The target is a bacterial sulfur relay protein of the TusE/DsrC/DsvC family. Its binding site is mostly helical, with a few adjoining loop residues, and mixes acidic, aromatic and polar side chains.

Target sequence: MPNAVLAGIEVEVNDEGFFEDPTQWTEEMATELADIYGVPTPLTDQHWTVLHFMRQEFFEKGTGPTVRKLGKTSGVTVKELYQLFPKGPAKLAARVAGIPKPRGCI

The binder is a nanobody, numbered sequentially rather than by an antibody scheme.

Starting sequence: QVKLQESGGGLVQPGESLTLSCAVSVRLSSRSIMGWYRQAPGKQREMVASIFSSGRSSYLDSVKGRFTVSRDNTKNTVKLQMNSLKPEDTAIYYCNALFYSNGRGNSYWGQGTQVTVSS

The two are predicted to dock like this:
């Protein structure tokens, strides 16, 4: 299994760089992951709302939410999601939130 | 095994305040996110406020500036201060704890506490 080092901590990632074990994630890693994957920084309150929702959905449902579900239930609109996480908001949010790639996401 | 107990709900008039409290049966670790959710009859449950172990918090737009979430990791409590309450805030409020460490992540829910703001 490949490993990455984030915030000085070794974490398990797959070949695409998604976390294999989301329990290894810490808040400090989010800023570093945002820089690595090109998410606009500094992370705003809306970014953190999305990260919380991504992690909540993963631990309850076994996968991160779709962009549509995020826009309906997170309090962050779809338009805002594309501004916060450009070009692939569910995929990018999953990277920064330290969860596996959402099902059906490209 | 983890239990969450909400308290502080009740019936109030518009413009009044309430403080909700959530007691957690285990110590709040640095690998946890706490949240308050609410559900009105016939509506989906929605995230109202979240708070990370660092104290970083965020809010639903319609409550921003009126509600404040806080956590006390040493007393294992999370609070939601609700000011300037409106009839639209009427709902069952749930505390949620997301714990993730040692290869295990779990989400735990309280039973809920009713908040009713008369119209």
């Amino acid at each position: 299994m490949p490993n990455a080092v984030l915030a000085g901590i070794e974490v398990e990632v797959n070949d695409e760089g998604f976390f294999e074990d989301p329990t290894q994630w810490t808040e400090e890693m989010a800023t570093e992951l945002a820089d690595i994957y090109g998410v606009p920084t500094p992370l705003t309150d809306q970014h953190w709302t999305v990260l919380h929702f991504m992690r909540q959905e993963f631990f309850e449902k076994g996968t991160g939410p779709t962009v549509r579900k995020l826009g309906k239930t997170s309090g962050v609109t779809v338009k805002e999601l594309y501004q916060l996480f450009p070009k692939g908001p569910a995929k990018l949010a999953a990277r920064v939130a330290g969860i596996p790639k959402p099902r059906g996401c490209i | 095994q983890v239990k969450l107990q909400e308290s502080g709900g009740g019936l109030v008039q518009p413009g009044e305040s309430l403080t909700l409290s959530c007691a957690v049966s285990v110590r709040l670790s640095s690998r946890s996110i706490m949240g308050w959710y609410r559900q009105a009859p016939g509506k989906q449950r929605e995230m109202v406020a979240s708070i990370f172990s660092s104290g970083r918090s965020s809010y639903l737009d319609s409550v921003k500036g009126r509600f404040t979430v806080s956590r006390d990791n040493t007393k294992n409590t999370v609070k939601l201060q609700m000011n300037s309450l409106k009839p639209e805030d009427t709902a069952i409020y749930y505390c949620n704890a997301l714990f993730y460490s040692n290869g295990r992540g779990n989400s735990y829910w309280g039973q809920g506490t009713q908040v009713t703001v008369s119209s």

All structures and binding effects here are computed, and none has been tested experimentally. Each step makes substitutions in the current lead, the best binder so far, and is judged against it.

## Step 1

Binder Arg31 hydrogen-bonds to the backbone of target Thr23 and Gln24, Arg56 rests on target Trp48, Ser101 grazes target Thr23, and Ser107 hydrogen-bonds to target Gln56 and Glu60. Do Arg31 to Tyr, Arg56 to Gln, Ser101 to Thr and Ser107 to Ala together reduce affinity?

Prediction: Yes, greatly, and no reliable pose emerges. Lost hydrogen bonds may contribute, but no single substitution can be blamed.

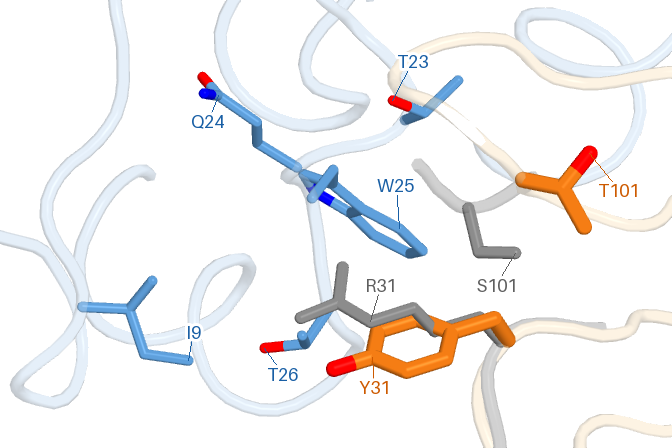
Arg31 to Tyr and Ser101 to Thr, overlaid on the lead's pose near target Thr23 and Gln24, with old side chains gray, new ones orange and target residues blue. The close-ups each come from a single predicted structure, whose polar contacts are dashed; only those that persist from model to model count as bonds in the text.

## Step 2

Binder Gly105, in CDR3, skims target Thr23 and Phe59. Does Gly105 to Ile weaken the binder's hold?

Prediction: Yes, severely, leaving its placement uncertain. A branched side chain may crowd the loop or restrict a backbone shape that glycine allows.

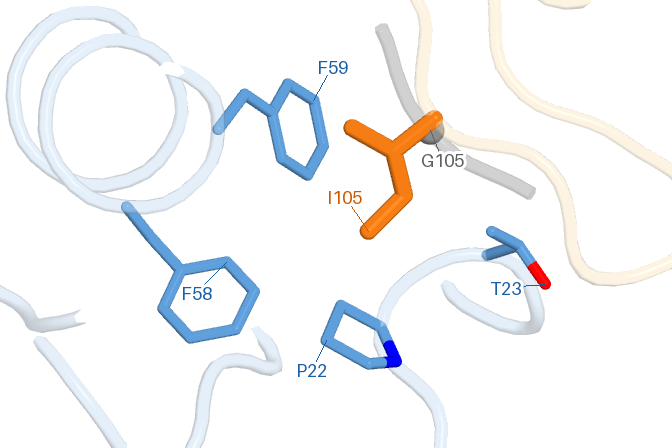
Gly105 to Ile near target Thr23 and Phe59.

## Step 3

Binder Arg31 bonds to the target backbone, and Ser107 to target Gln56 and Glu60. Is binding lost with Arg31 to Lys and Ser107 to Pro?

Prediction: Yes, binding declines, and the pose is doubtful. Lysine offers fewer hydrogen-bond donors and proline has no hydroxyl, so either could be responsible.

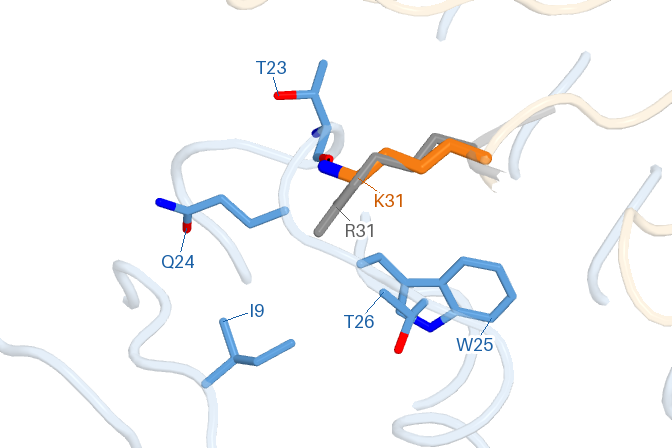
Arg31 to Lys near target Thr23 and Gln24.

## Step 4

Binder Arg56 lies against target Trp48, and Leu98 against target Arg55 and Phe59. Asn102 brushes target Thr23, to which Gly103 makes a backbone hydrogen bond. Do Arg56 to Leu, Leu98 to Trp, Asn102 to Leu and Gly103 to Gln gain or lose affinity?

Prediction: They lose a great deal, with no dependable pose. Extra bulk in CDR3 is one possible cause among several.

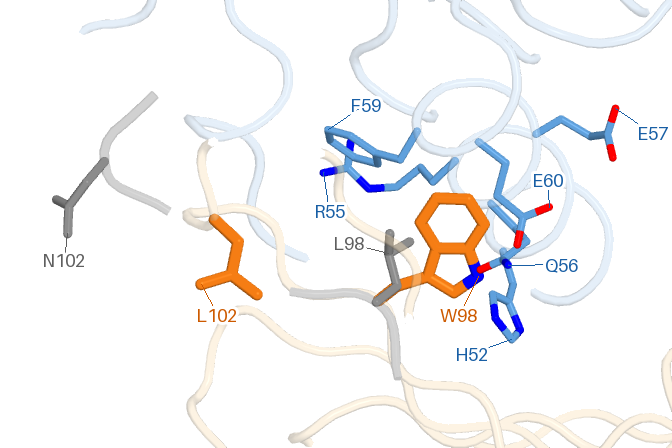
Leu98 to Trp and Asn102 to Leu, overlaid near target Arg55 and Phe59.

## Step 5

Binder Ile33, in CDR1, sits against target His52. Does the Ile33 to Val variant hold on more tightly?

Prediction: Seemingly not; its grip loosens sharply and its pose is unresolved. Valine, one carbon smaller, may fall short of the histidine ring.

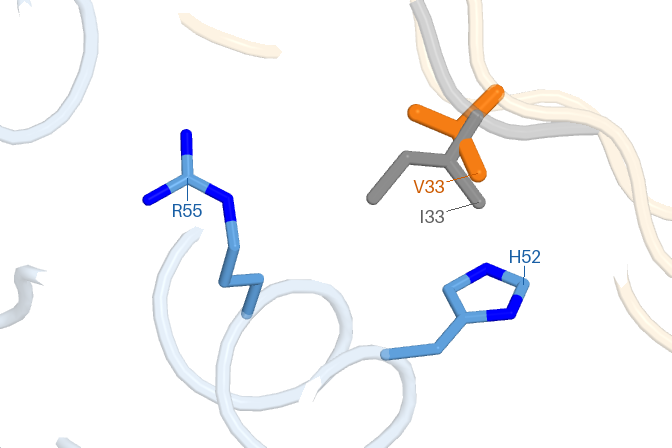
Ile33 to Val beside target His52 and Arg55.

## Step 6

Binder Phe52 nestles among target Trp25, Glu27, Trp48 and His52, while Ser58 hydrogen-bonds to target Thr49. Tyr100 covers target Thr23, Trp25, Arg55 and Phe59, and Arg104 grazes Thr23. Do Phe52 to Tyr, Ser58 to Lys, Tyr100 to Gln and Arg104 to Gln reduce affinity?

Prediction: Yes, markedly, and no convincing complex forms. Losing the broad ring at position 100 is a plausible, unisolated cause.

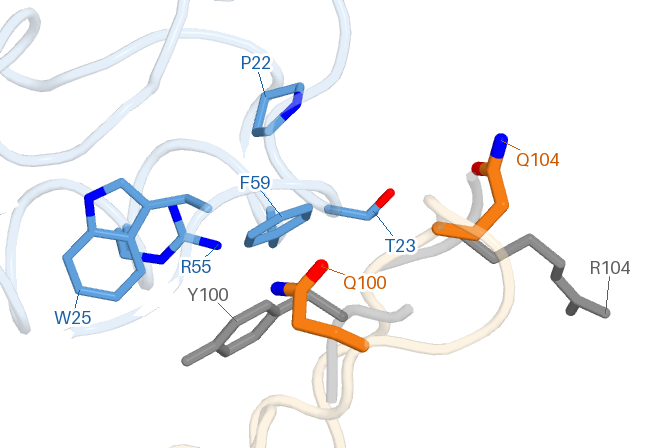
Tyr100 to Gln and Arg104 to Gln, overlaid near target Thr23, Trp25 and Phe59.

## Step 7

Binder Ser54, in CDR2, hydrogen-bonds to target Glu27 through both backbone and side chain. Does Ser54 to Glu weaken the hold?

Prediction: No, the hold becomes firmer, and this variant becomes the current lead. Glu54 lies against target Glu27, and binder Leu60 reaches target Gly75, while binder Phe52 leaves target Trp25. Neighboring negative charges normally repel, so these contacts do not readily explain the gain.

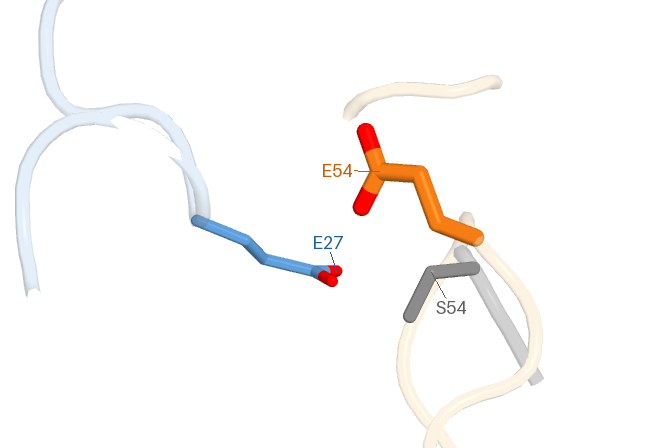
Ser54 to Glu beside target Glu27.

## Step 8

Binder Arg56 rests on target Trp48. Is binding lost with Arg56 to Leu alone?

Prediction: Yes, it falls steeply, with no trustworthy pose. Arginine's long, flat-ended, positive side chain probably suits a tryptophan ring with acidic neighbors in a way leucine cannot.

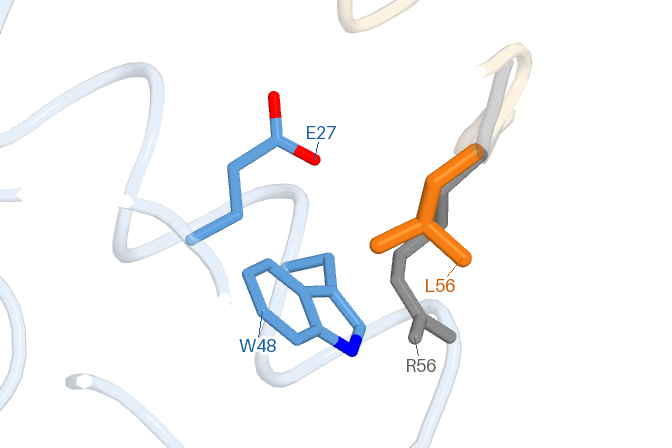
Arg56 to Leu, overlaid near target Glu27 and Trp48.

## Step 9

Binder Arg31 now bonds to the backbone of target Thr23 and Trp25, and Arg56 still meets target Trp48. Does pairing Arg31 to Asn with Arg56 to Leu gain or lose affinity?

Prediction: It loses heavily, and the pose is uncertain. Leu56 alone already costs a great deal, so this says little about Asn31.

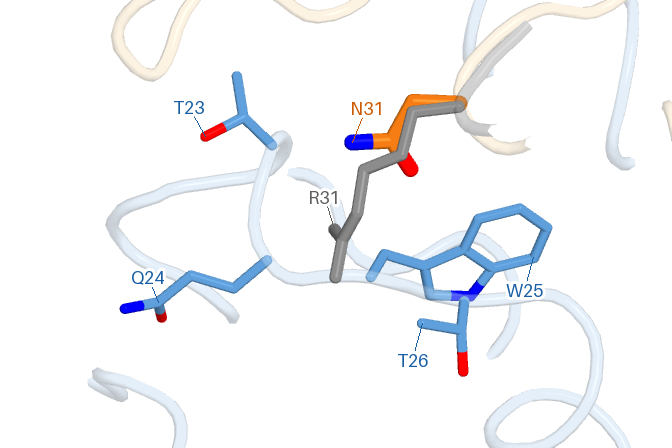
Arg31 to Asn, overlaid near target Thr23 and Trp25.

## Step 10

Binder Ser58 touches target Asp45 and hydrogen-bonds to target Thr49. Does the Ser58 to Val variant hold on more tightly?

Prediction: Seemingly not; its grip is far looser. Val58 meets target Trp48 and binder Tyr37 bonds to target Gln56, but binder Arg31, Met47 and Leu60 lose contacts with target Trp25, His52 and Gly75, respectively. In this background, the new packing apparently cannot repay those losses and the missing hydroxyl.

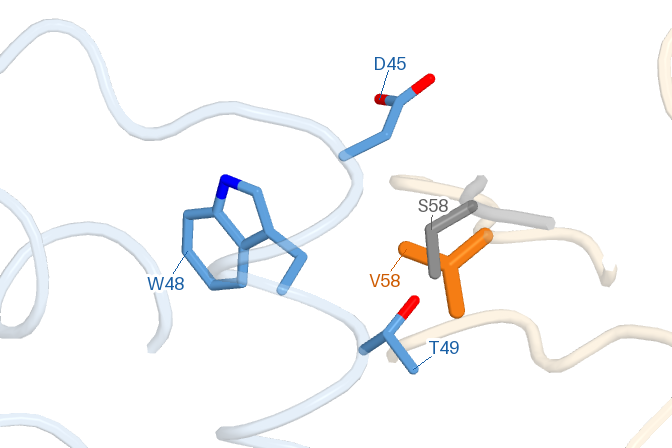
Ser58 to Val among target Asp45, Trp48 and Thr49.

## Step 11

Binder Ile33 contacts target His52. Does Ile33 to Met reduce affinity?

Prediction: Yes, it does. Met33 reaches target Trp25 and Arg55 as well as His52, but binder Arg31 and Tyr100 lose contact with Trp25, and Tyr100 trades packing against Arg55 for a hydrogen bond. Here the longer side chain may displace its neighbors.

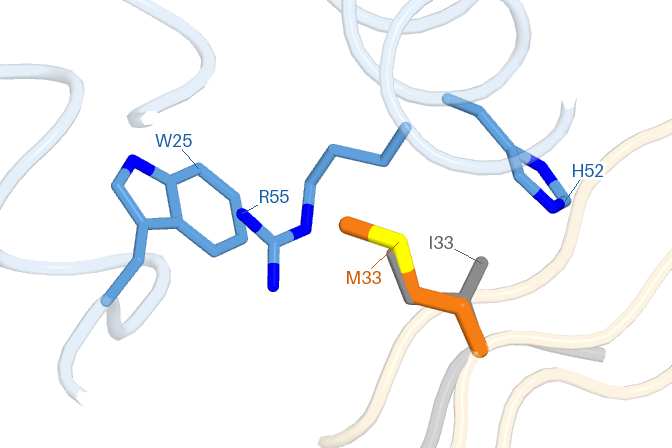
Ile33 to Met among target Trp25, His52 and Arg55.

## Step 12

Binder Phe52 and Arg56 share target Trp48, Tyr100 spans target Thr23, Trp25, Arg55 and Phe59, and Ser101 skims Thr23. Do Phe52 to Tyr, Arg56 to Asn, Tyr100 to Arg and Ser101 to Asp weaken the hold?

Prediction: Yes, drastically, and the binder finds no settled position. Removing Arg56 or placing a positive charge near target Arg55 could each contribute.

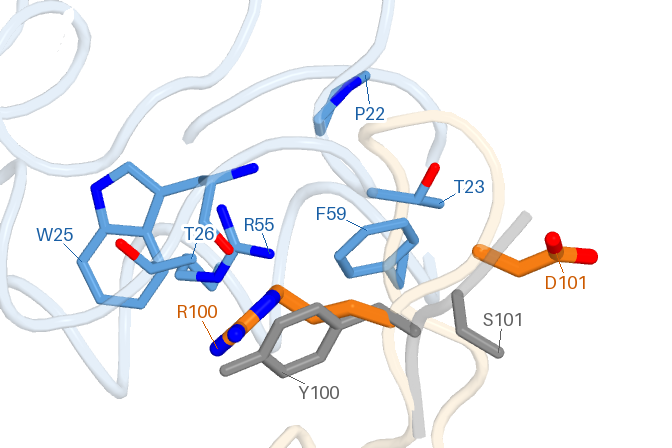
Tyr100 to Arg and Ser101 to Asp, overlaid near target Thr23, Arg55 and Phe59.

## Step 13

Binder Ile33 touches target His52, Ser53 hydrogen-bonds to target Glu27, Ser58 meets target Asp45 and Thr49, and Arg104 brushes target Thr23. Is binding lost with Ile33 to Met, Ser53 to Thr, Ser58 to Val and Arg104 to Lys?

Prediction: No, it is gained, and all four substitutions enter the current lead. Met33 rests on target Arg55 and Val58 on target Trp48, Thr53 keeps the backbone bond to target Glu27, and Lys104 makes no lasting contact. Binder Tyr37 bonds to target His52 and Gln56, binder Phe52 regains target Trp25, and binder Asp61 no longer sits near the like charge of target Glu80. Met33 and Val58 each hurt alone, so their effect seems to depend on the accompanying changes.

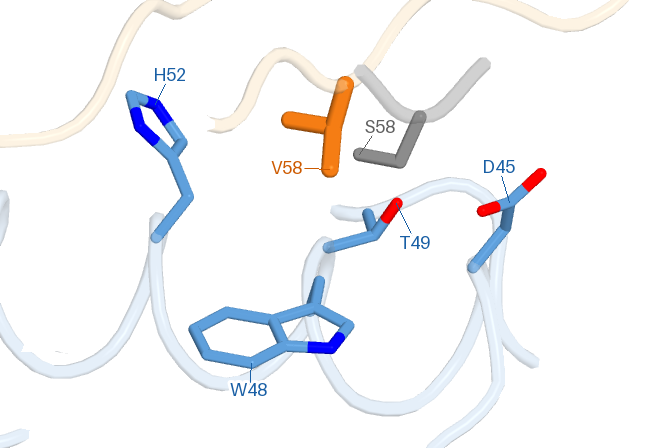
Ser58 to Val near target Trp48, Thr49 and His52.

## Step 14

Binder Phe52 sits among target Trp25, Glu27, Trp48, Leu51 and His52. Val58 touches target Trp48, while Phe99 and Gly105 graze target Phe59. Do Phe52 to Tyr, Val58 to Ile, Phe99 to Tyr and Gly105 to Leu gain or lose affinity?

Prediction: They lose much of it, with no credible pose. Every side chain grows, so crowding is plausible, and the loss of Gly105 echoes step 2.

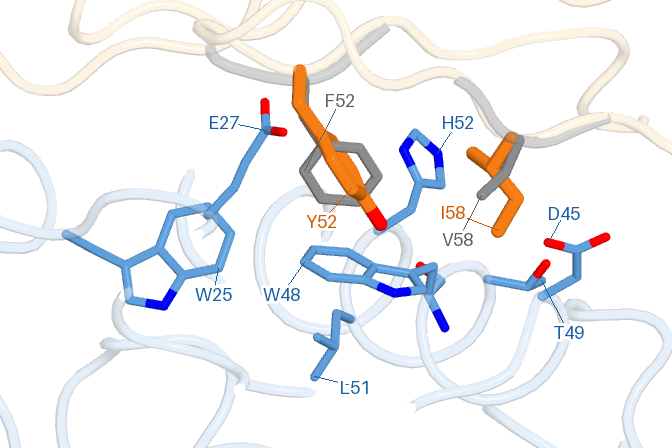
Phe52 to Tyr and Val58 to Ile, overlaid near target Trp48 and His52.

## Step 15

Binder Ser57 has no persistent target contact, and Phe99 only brushes target Phe59. With Ser57 to Thr and Phe99 to Glu, does the binder hold on more tightly?

Prediction: Seemingly yes, and both join the current lead. Neither new residue adds contact, but binder Thr53 now touches target Trp25, and binder Arg31 regains its bond to that residue's backbone. The benefit may be indirect, through loop positioning, and cannot be assigned to either substitution.

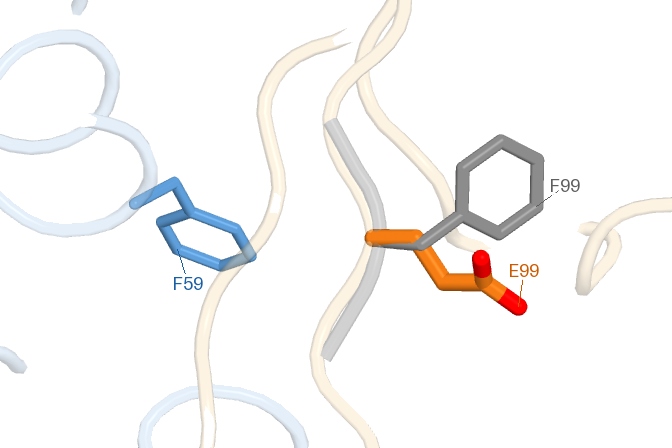
Phe99 to Glu near target Phe59.

## Step 16

Binder Arg31 bonds to the backbone of target Trp25, while Thr53 touches Trp25 and makes a backbone bond to target Glu27. Do Arg31 to Asn and Thr53 to Ser reduce affinity?

Prediction: Yes, they reduce it. Asn31 rests on target Thr23 and Ser53 scarcely reaches Glu27. Binder Tyr37 and Met47 stop packing against target His52, and binder Asn106 loses its backbone bond with target Phe59. Shortening both side chains probably loosens the attachment around Trp25.

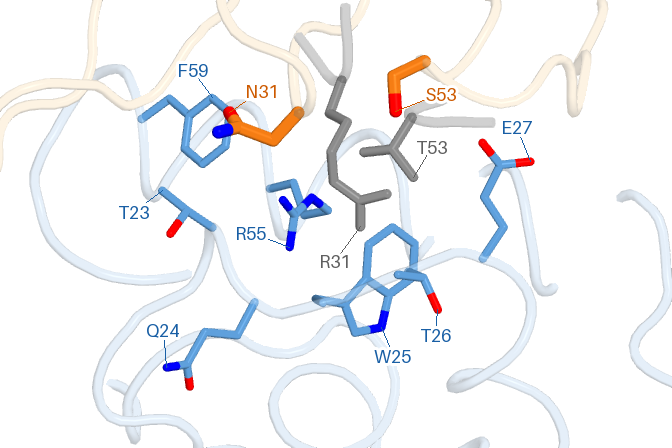
Arg31 to Asn and Thr53 to Ser near target Thr23, Trp25 and Glu27.

## Step 17

Binder Glu54 lies against target Thr26 and Glu27, hydrogen-bonding to the latter, and Val58 meets target Trp48. Do Glu54 to Pro and Val58 to Tyr weaken the hold?

Prediction: Yes, greatly, leaving the pose in doubt. Proline lacks a backbone hydrogen to donate, and tyrosine may be too large; either could matter.

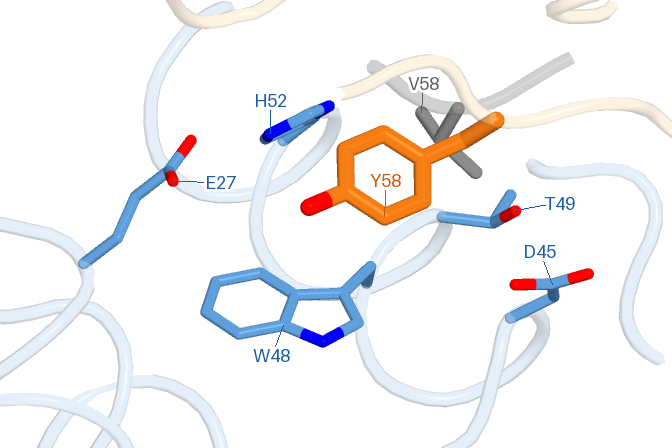
Val58 to Tyr near target Asp45, Trp48 and Thr49.

## Step 18

Binder Gly105 skims target Phe59. Is binding lost with Gly105 to Ser?

Prediction: Yes, it drops sharply, with no reliable placement. Since small, polar serine fails as isoleucine does, the loop probably needs glycine's backbone freedom or has no room for a side chain.

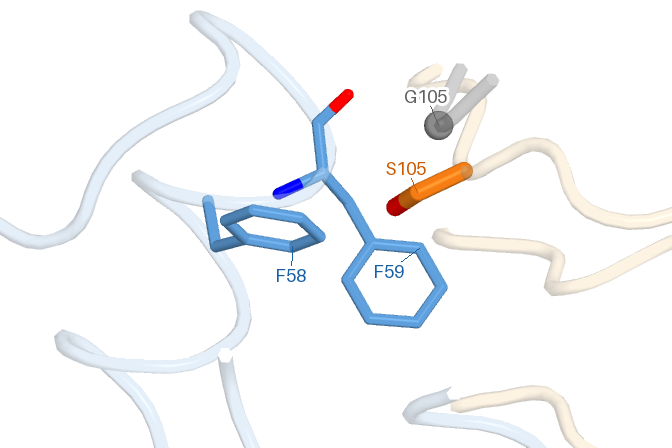
Gly105 to Ser, overlaid near target Phe58 and Phe59.

## Step 19

Binder Thr53, Glu54 and Arg56 all hydrogen-bond to target Glu27 and touch target Trp25, Thr26 and Trp48, respectively. Asn106 pairs its backbone with that of target Phe59. Do Thr53 to Arg, Glu54 to Ala, Arg56 to Tyr and Asn106 to Val gain or lose affinity?

Prediction: They lose substantially, and the pose is unresolved. Disturbing the network around Glu27 is a likely cause, though no substitution is isolated.

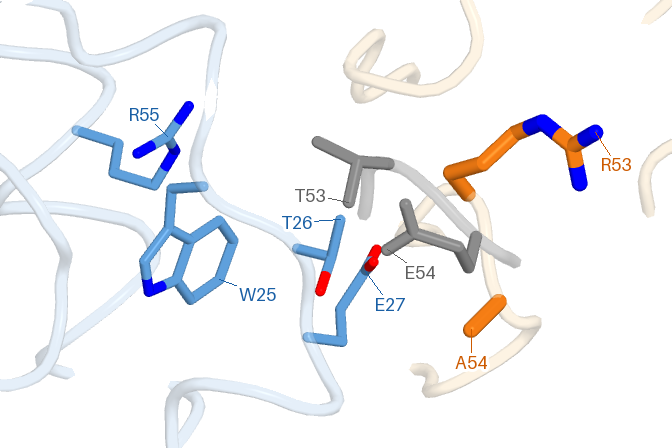
Thr53 to Arg and Glu54 to Ala near target Trp25, Thr26 and Glu27.

## What the predictions favor

The best design comes from step 15. It carries Met33, Thr53, Glu54, Thr57, Val58, Glu99 and Lys104, has a confidently modeled interface, and is predicted to bind far better than the starting nanobody.

Final sequence: QVKLQESGGGLVQPGESLTLSCAVSVRLSSRSMMGWYRQAPGKQREMVASIFTEGRTVYLDSVKGRFTVSRDNTKNTVKLQMNSLKPEDTAIYYCNALEYSNGKGNSYWGQGTQVTVSS

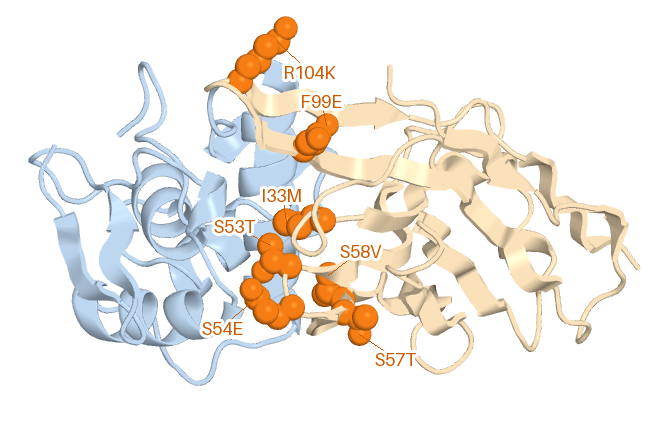
The final complex, with the target pale blue, the binder pale orange and side chains that differ from the start as orange spheres.

The predictions favor a binder that covers the target's aromatic residues and surrounds them with polar contacts. Binder Phe52 supplies a ring among target Trp25, Trp48, Leu51 and His52, while hydrophobic Leu98 and aromatic Tyr100 cover target Phe59. Binder positions 53 to 56 hold target Glu27 largely through backbone hydrogen bonds, with glutamate preferred to serine at 54 and arginine at 56 reaching target Trp48.

Long, positive Arg31 and Lys64 on the binder reach the backbone of target Trp25 and the charge of target Asp45, respectively. Binder Tyr37, Ser50, Ser107 and Trp109 supply hydrogen bonds along target His52, Gln56 and Glu60, although none is tested alone.

The clearest things to avoid in the binder are replacing Gly105, shortening position 33 to valine and putting leucine at 56. Met33 and Val58 are favored only in combination with Thr53 and Lys104, so the models argue for judging such substitutions together.